# Fitting an antibody to the aromatic face of a cold shock protein

Exposed aromatic rings invite a nonpolar partner, but the charged and polar groups beside them need hydrogen bonds to replace the water that partner displaces. The target, a CspA family cold shock protein from Rhizobiaceae, poses both demands. Its strands display tryptophan, tyrosine and phenylalanine among basic side chains, with polar loops nearby.

Target sequence: MPTGKVKWFSVSKGYGFIKPDDGSPDIFLHLSKVQEAKLPTLEAGTTLQYSIGSRNGKAFAEGLSIVAKPATSDRSGSDFETEFEKEWGLRRR

Starting antibody Fv: VH: QITLKESGPTLVKPTQTLTLTCTFSGFSPNLKLVLDSWIRQPPGKALEWLALIWDSDHKINNPSLKSRLTVTKDTSKNQVVLTMTNMDPVDTATYYCAREPFFSPDVYWGQGTLVTVSS VL: DIQMTQSPSSLSTSVGDRVTITCRASQGKPVLAAWYQQKPGKAPKLLIYETSKLQSGVASRFSGSGSGTDFTFTISSLQPEDVATYFCQQNFVFPWTFGQGTKLEIK

Folding the sequences together gives this model.
């Protein structure tokens, strides 16, 4: 079963990405799959176990379970917001 | 219907930086989440995927070219831009942009632009 | 990276014949294949996605099958307009990779 760390996840956008532990490129993660797994909000750095599904010729993560919280699990959501702002090149509001 | 068009120089010299622009026009009703790619094809050879940018500005580059590639998106101009540094004659190819809606199997291609790299 | 090795590299056959092209992935992990048709001076056209699913607007004489690392593309009855180069692609794992192509001609 592949494992990887949440790179970022946005509830407002409804998706994010997992960085696989094996060093392969990022895997798409949709909010619907988080909800199907009944998982809480996903912090950057959370380790997930997952399988890779396909739909419409696109690969995505499914069958999610949390394996480990990030090493800095008490870090605020500010790192997520900062990475999100860098990714989009936008200032909120 | 959506249309993609690649634009930029057709001749560059070795070591120069190539900048190509993909311009999207037309109307597509199902583009809530898209992936935009750059692909190249040397004459008579296989297609090579170069890079991809998501609607969120999330990017994935082909690892074999990672340090040479930059892809950016300008939603206000409906454009995706590829920058490729340190061009070499082996980079001579037809360059395509392509758009894929995430929630459909459709792939929309530009017509391609031939870029020749020579002294 | 997953390499896609396509066979044969070229094929010459007659109108009405069945055409079979194969593609092998270099790794035994599950992959899904796509198949493209490309005519000279044109962009590739997607025919088959997810190994066996026919793209909308594509003639039913085109089909795909396979599992694991081995994939097959079939034209059940070759038509004159099918003269083209055909590529397999895996787009399940990045980097996405293409086969080297099969040039299909009519005798």
């Amino acid at each position: 079963m592949p494992t990887g760390k949440v790179k970022w996840f946005s509830v407002s956008k409804g998706y994010g990405f997992i960085k696989p532990d094996d060093g392969s490129p990022d895997i798409f993660l949709h909010l619907s799959k988080v909800q199907e797994a009944k998982l809480p909000t996903l912090e950057a750095g959370t380790t997930l176990q997952y399988s890779i599904g396909s739909r419409n010729g696109k690969a995505f993560a499914e069958g999610l379970s949390i394996v480990a919280k990030p090493a800095t699990s008490d870090r605020s959501g500010s790192d997520f917001e900062t990475e999100f702002e860098k990714e989009w090149g936008l200032r909120r509001r | 219907q959506i249309t993609l068009k690649e634009s930029g120089p057709t001749l560059v010299k070795p070591t120069q930086t190539l900048t190509l622009t993909c311009t999207f026009s037309g109307f597509s009703p199902n583009l809530k989440l898209v992936l935009d790619s750059w692909i190249r094809q040397p004459p008579g050879k296989a297609l090579e995927w170069l890079a991809l940018i998501w609607d969120s500005d999330h990017k994935i580059n082909n690892p074999s070219l990672k340090s040479r590639l930059t892809v950016t998106k300008d939603t206000s101009k409906n454009q995706v831009v590829l920058t490729m540094t340190n061009m070499d004659p082996v980079d001579t190819a037809t360059y395509y942009c392509a758009r894929e809606p995430f929630f459909s199997p459709d792939v929309y291609w530009g017509q391609g632009t031939l870029v020749t790299v020579s002294s | 990276d997953i390499q896609m090795t396509q066979s044969p590299s070229s094929l010459s056959t007659s109108v009405g014949d069945r055409v079979t092209i194969t593609c092998r992935a270099s790794q035994g992990k599950p992959v899904l294949a796509a198949w493209y048709q490309q005519k000279p001076g044109k962009a590739p056209k997607l025919l088959i996605y997810e190994t066996s699913k026919l793209q909308s607007g594509v003639a039913s004489r085109f089909s795909g099958s396979g599992s694991g690392t081995d994939f097959t593309f079939t034209i059940s009855s070759l038509q004159p307009e099918d003269v083209a180069t055909y590529f397999c692609q895996q787009n399940f794992v990045f980097p996405w990779t293409f086969g080297q192509g099969t040039k299909l001609e009519i005798k």

Numbering is sequential along each chain. Antibody residues carry the label VH or VL, and unlabelled residues belong to the target. Every structure and outcome here is a model's prediction, and none comes from a laboratory measurement. Each trial is compared with the working design, the best variant up to that point.

## 1. VL Phe94Asp

With VL Phe94Asp, the antibody is about as likely to bind as before, by the model. Aspartate rests against Pro25 as the ring did, suggesting that this CDR-L3 contact does not require an aromatic residue. Elsewhere, VH His58 loses its hydrogen bonds to Trp8 and Asp26. The edit is not kept.

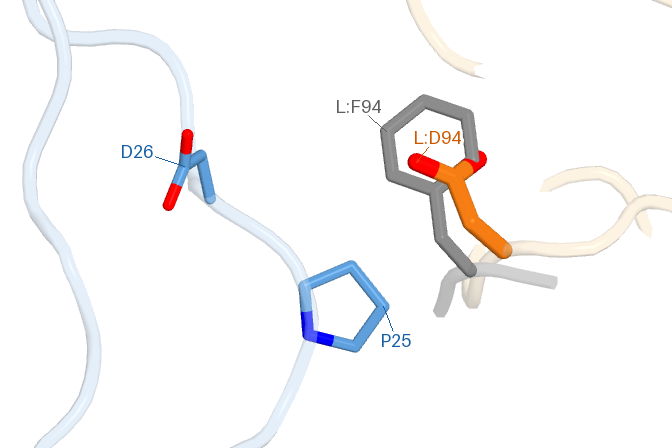
VL Phe94Asp is shown near Pro25 and Asp26, with the old side chain gray, the new one orange and target residues blue. Here and below, any dashes link polar atoms that lie close in one sampled model; the discussion ignores those that don't recur across predictions.

## 2. VH His58Ile

VH His58Ile makes binding far less likely, by the model, and is dropped. This CDR-H2 histidine lies against Lys7, Trp8, Phe17 and Asp26 and hydrogen-bonds to Trp8 and Asp26. Isoleucine offers neither a flat ring nor polar side-chain atoms, a plausible cause, although the variant cannot be placed reliably on the target.

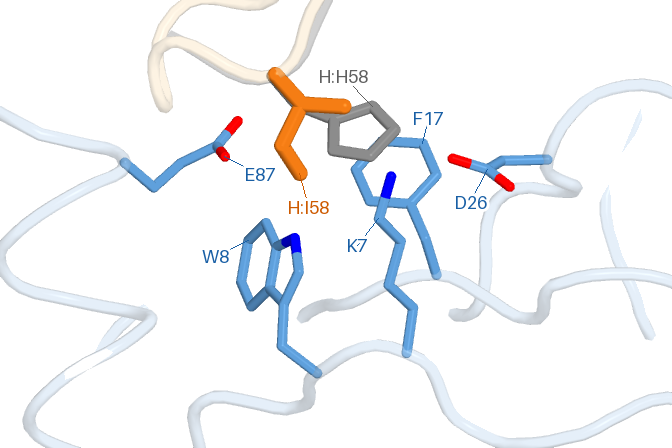
VH His58Ile is overlaid on the working design's pose beside Lys7, Trp8, Phe17 and Asp26.

## 3. VH Lys59Ser

The model finds VH Lys59Ser far less likely to bind, so lysine stays. It has no consistent contact with the target, and the serine variant's position is uncertain. The contacts do not explain this loss.

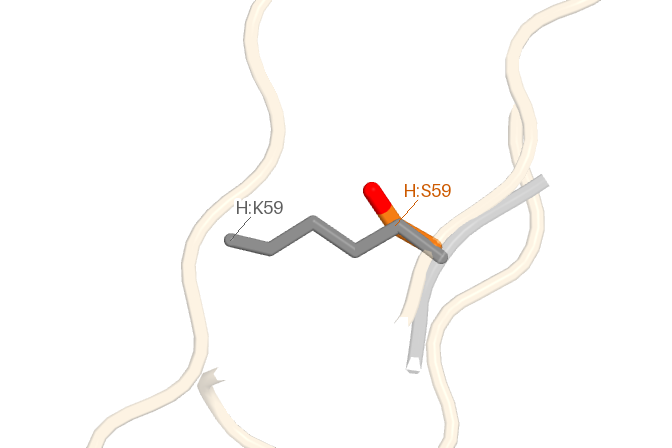
VH Lys59Ser is overlaid on the working design's pose, with no target residue close enough to draw.

## 4. VH His58Pro and VH Ile60Val

Together, VH His58Pro and VH Ile60Val leave binding much less likely in the model, and neither is kept. No dependable arrangement emerges. Proline removes the histidine's hydrogen-bonding ring and constrains the backbone, whereas VH Ile60 only grazes Pro25 and Asp26. Proline is the likelier culprit, but the pair cannot be separated.

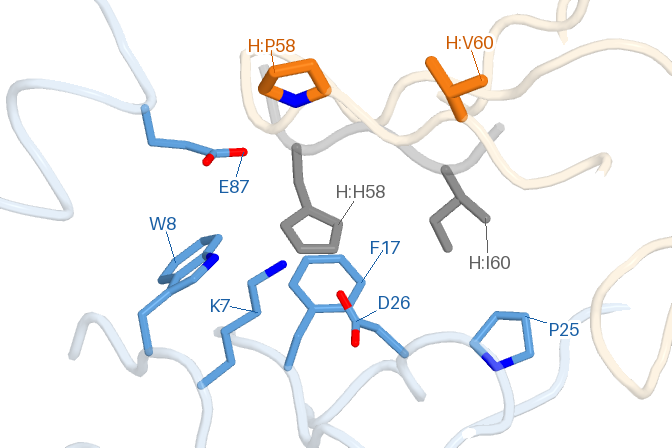
VH His58Pro and VH Ile60Val are superimposed on the working design's pose near Trp8, Phe17, Pro25 and Asp26.

## 5. VH Asp55Trp

VH Asp55Trp is far less likely to bind, by the model, and is set aside. Aspartate only brushes Tyr15, and the variant has no trustworthy placement. A bulky indole may disturb a loop shape that the small, acidic residue supports.

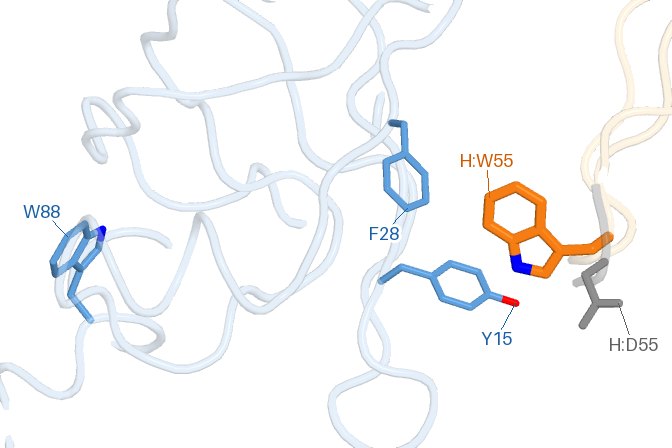
VH Asp55Trp is shown with Tyr15, Phe28 and Trp88.

## 6. VH Ser56Lys

After VH Ser56Lys, the predicted likelihood of binding falls sharply, so serine remains. It nestles among Trp8, Lys13 and Tyr15, hydrogen-bonding to Tyr15 through both backbone and side chain. The variant's contacts are unresolved, but lysine may be too long for this niche and could repel Lys13.

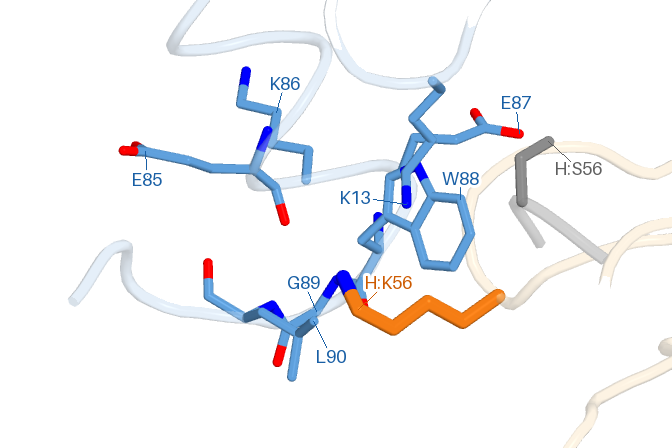
VH Ser56Lys is overlaid on the working design's pose near Lys13, Glu87 and Trp88.

## 7. VH Ser56Trp and VH Lys59Tyr

Combining VH Ser56Trp with VH Lys59Tyr makes binding far less likely, by the model, and both are discarded. Tryptophan replaces the hydroxyl that bonds to Tyr15 with a large ring, so crowding is plausible. Yet the variant finds no clear orientation, and VH Lys59 has already proved sensitive without a lasting contact. Either edit could be responsible.

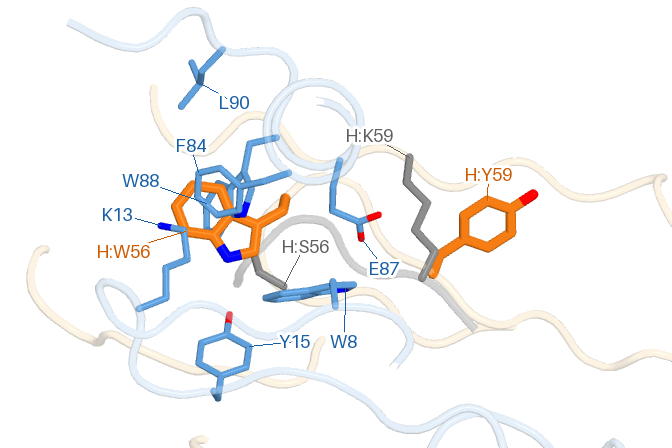
VH Ser56Trp and VH Lys59Tyr are superimposed on the working design's pose beside Trp8, Lys13 and Tyr15.

## 8. VH Ser56Trp and VL Glu50Tyr

The model rates VH Ser56Trp with VL Glu50Tyr as much less likely to bind, and the working design stands. In CDR-L2, VL Glu50 hydrogen-bonds to Ser54 and the backbone of Arg55, Asn56 and Gly57. Tyrosine probably cannot reproduce that network, while losing the serine threatens the Tyr15 contact. With paired edits and no reliable complex, the blame cannot be divided.

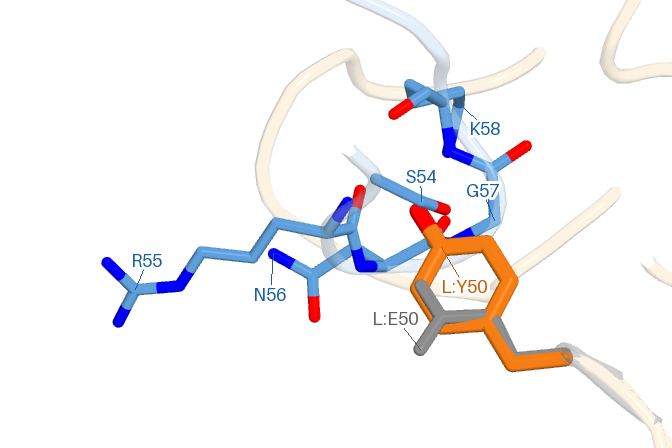
VL Glu50Tyr is overlaid on the working design's pose beside the target segment from Ser54 to Lys58.

## 9. VH His58Thr and VH Phe102Tyr

Binding is far less likely, by the model, with VH His58Thr and VH Phe102Tyr, so neither goes forward. Threonine is polar but probably too short to replace the histidine at Trp8 and Asp26. Tyrosine adds a hydroxyl to a CDR-H3 ring that meets Phe28 and Lys58. The new contacts are uncertain, and neither effect is isolated.

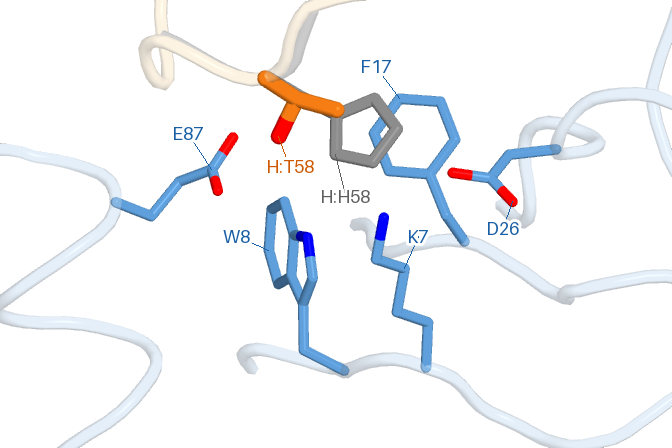
VH His58Thr is superimposed on the working design's pose among Lys7, Trp8, Phe17 and Asp26.

## 10. VH Asp55Arg

VH Asp55Arg greatly lowers the modelled likelihood of binding and is rejected. The variant has no settled position, and the aspartate's faint contact with Tyr15 hardly explains the loss. Arginine, like tryptophan, adds bulk and removes the carboxylate, and either change could matter.

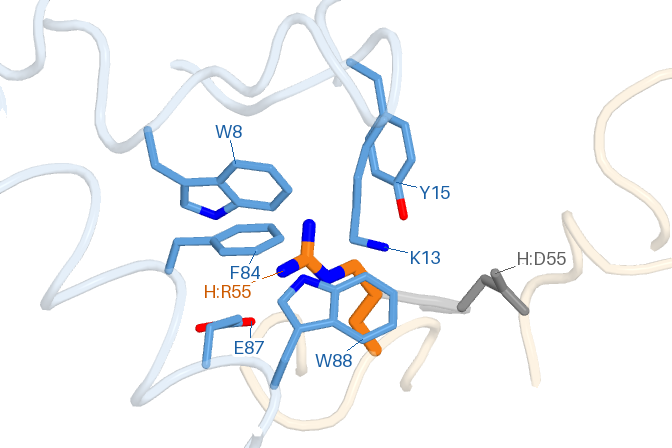
VH Asp55Arg is overlaid on the working design's pose near Trp8, Lys13 and Tyr15.

## 11. VH Asp57Lys

By the model, VH Asp57Lys is far less likely to bind, so aspartate is retained. It has no persistent target partner, and the variant cannot be positioned with confidence. Charge reversal might unsettle CDR-H2, but the contacts give no answer.

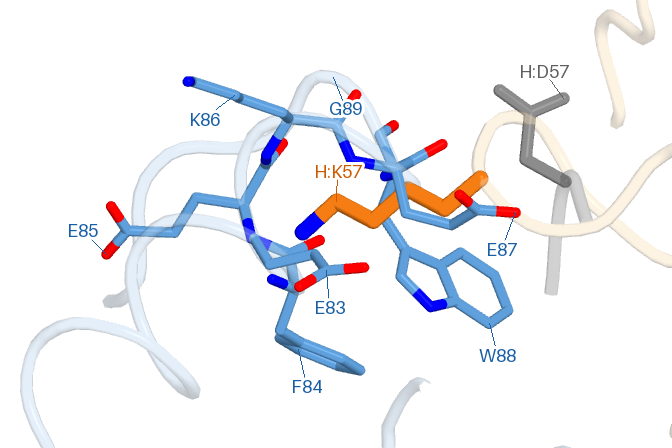
VH Asp57Lys is superimposed on the working design's pose near the target segment from Glu83 to Gly89.

## 12. VH Pro101Ala and VL Val93Tyr

VH Pro101Ala and VL Val93Tyr together make binding more likely, by the model, and both enter the working design. Alanine gives up the proline's backbone hydrogen bond to Lys58, while tyrosine reaches Ala59 from a position where valine had no regular contact.

Elsewhere, VH Asp55 gains a hydrogen bond to Tyr15, VH Phe103 meets Arg55, and VL Leu32 meets Gly57. VH Ser104 loses its backbone bond to Lys58, and VL Glu50 loses its packing against Ser54 and its bond to the Arg55 backbone. A longer reach or a freer CDR-H3 could help, but neither edit is tested alone.

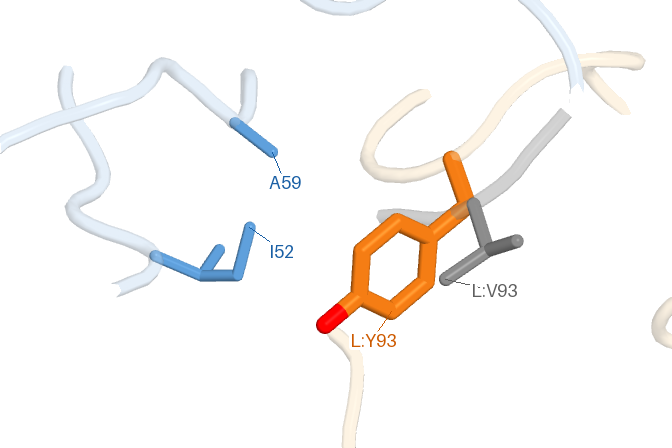
VL Val93Tyr is shown beside Ile52 and Ala59.

## 13. VL Phe94Tyr

The model judges VL Phe94Tyr more likely to bind, and the edit is carried forward. Both rings lie against Pro25, so that contact does not explain the gain. Nearby, VL Asn91 now touches Gly57 and hydrogen-bonds to the Asn56 backbone, and VL Phe92 bonds backbone to backbone with Gly57. Contacts lapse between VL Tyr49 and Asn56, VL Glu50 and Gly57, and VL Phe92 and Lys58. The benefit may come from CDR-L3 settling differently against the target loop.

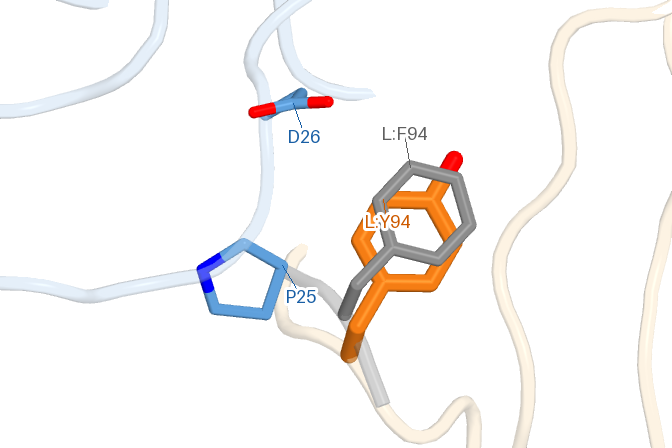
VL Phe94Tyr is shown with Pro25 and Asp26.

## 14. VH Phe102Leu

With VH Phe102Leu, binding becomes far less likely in the model, so phenylalanine stays. Leucine preserves the contacts with Phe28 and Arg55 and the backbone hydrogen bond to Asn56, but no longer reaches Lys58 or Phe60. A hydrogen bond gained between VL Glu50 and the Gly57 backbone does not compensate. The broad ring appears to fill this space better than a branched chain.

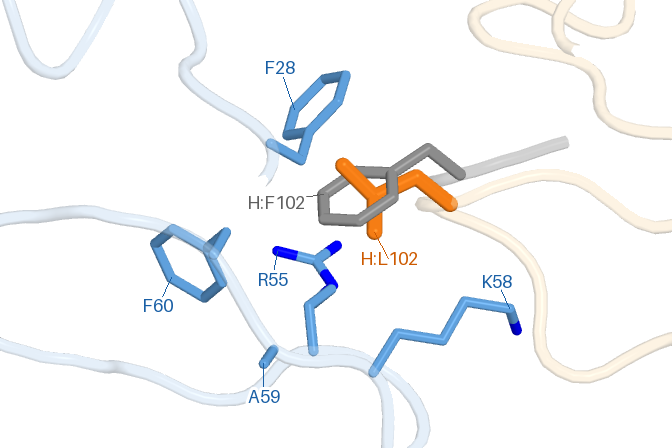
VH Phe102Leu is shown among Phe28, Arg55, Lys58 and Phe60.

## 15. VH Trp54Phe

VH Trp54Phe is more likely to bind, by the model, and is kept. The smaller ring still contacts Tyr15, Phe17 and Phe28. In CDR-H3, VH Phe103 gains contacts with Phe28 and Phe60, while VH Phe102 leaves Arg55 and Phe60 and forms a backbone hydrogen bond to Lys58. Trimming the ring may let neighbouring aromatics share the surface more favorably.

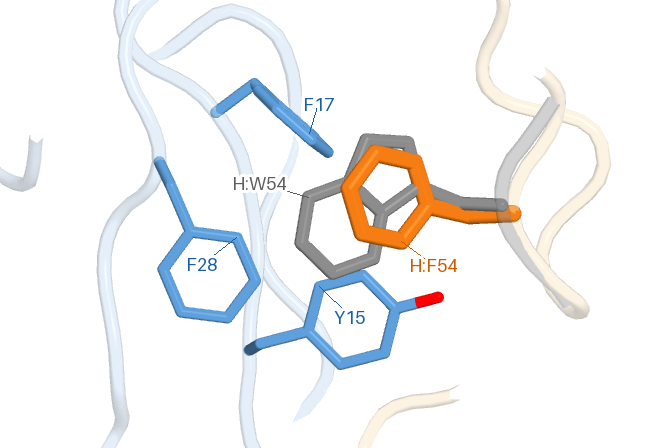
VH Trp54Phe is shown against Tyr15, Phe17 and Phe28.

## What the target wants from a binder

The best design combines VH Trp54Phe, VH Pro101Ala, VL Val93Tyr and VL Phe94Tyr. By the model, it is far more likely to bind than the start, and its interface is confidently predicted.

Final sequence: VH: QITLKESGPTLVKPTQTLTLTCTFSGFSPNLKLVLDSWIRQPPGKALEWLALIFDSDHKINNPSLKSRLTVTKDTSKNQVVLTMTNMDPVDTATYYCAREAFFSPDVYWGQGTLVTVSS VL: DIQMTQSPSSLSTSVGDRVTITCRASQGKPVLAAWYQQKPGKAPKLLIYETSKLQSGVASRFSGSGSGTDFTFTISSLQPEDVATYFCQQNFYYPWTFGQGTKLEIK

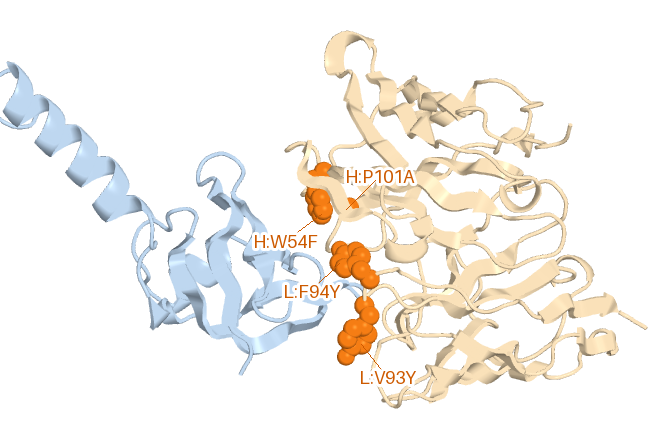
The final complex is shown with the target pale blue, the binder pale orange and side chains that differ from the start as orange spheres.

The predictions favor a nonpolar cover over Tyr15, Phe17, Phe28 and Phe60, supplied by VH Leu33 and phenylalanines at VH positions 54, 102 and 103. Beside it, they favor compact hydrogen-bonding residues: VH Asp55 and VH Ser56 at Tyr15, and the VH His58 ring at Trp8 and Asp26.

Around the target's Asn56 and Gly57 loop, the favored design binds backbone groups through VL Glu50, VL Asn91 and the VL Phe92 main chain, while VH Glu100 forms a salt bridge with Lys58. Tyrosine is the preferred residue tried at VL position 94, against Pro25. VH Ala101 and VL Tyr93 are supported only as a pair.

The predictions argue against long or bulky residues at VH positions 55 and 56, replacing VH His58, and trading the VH Phe102 ring for leucine. They also favor leaving VH Asp57 and VH Lys59 alone, since a residue with no lasting target contact is not necessarily free to change.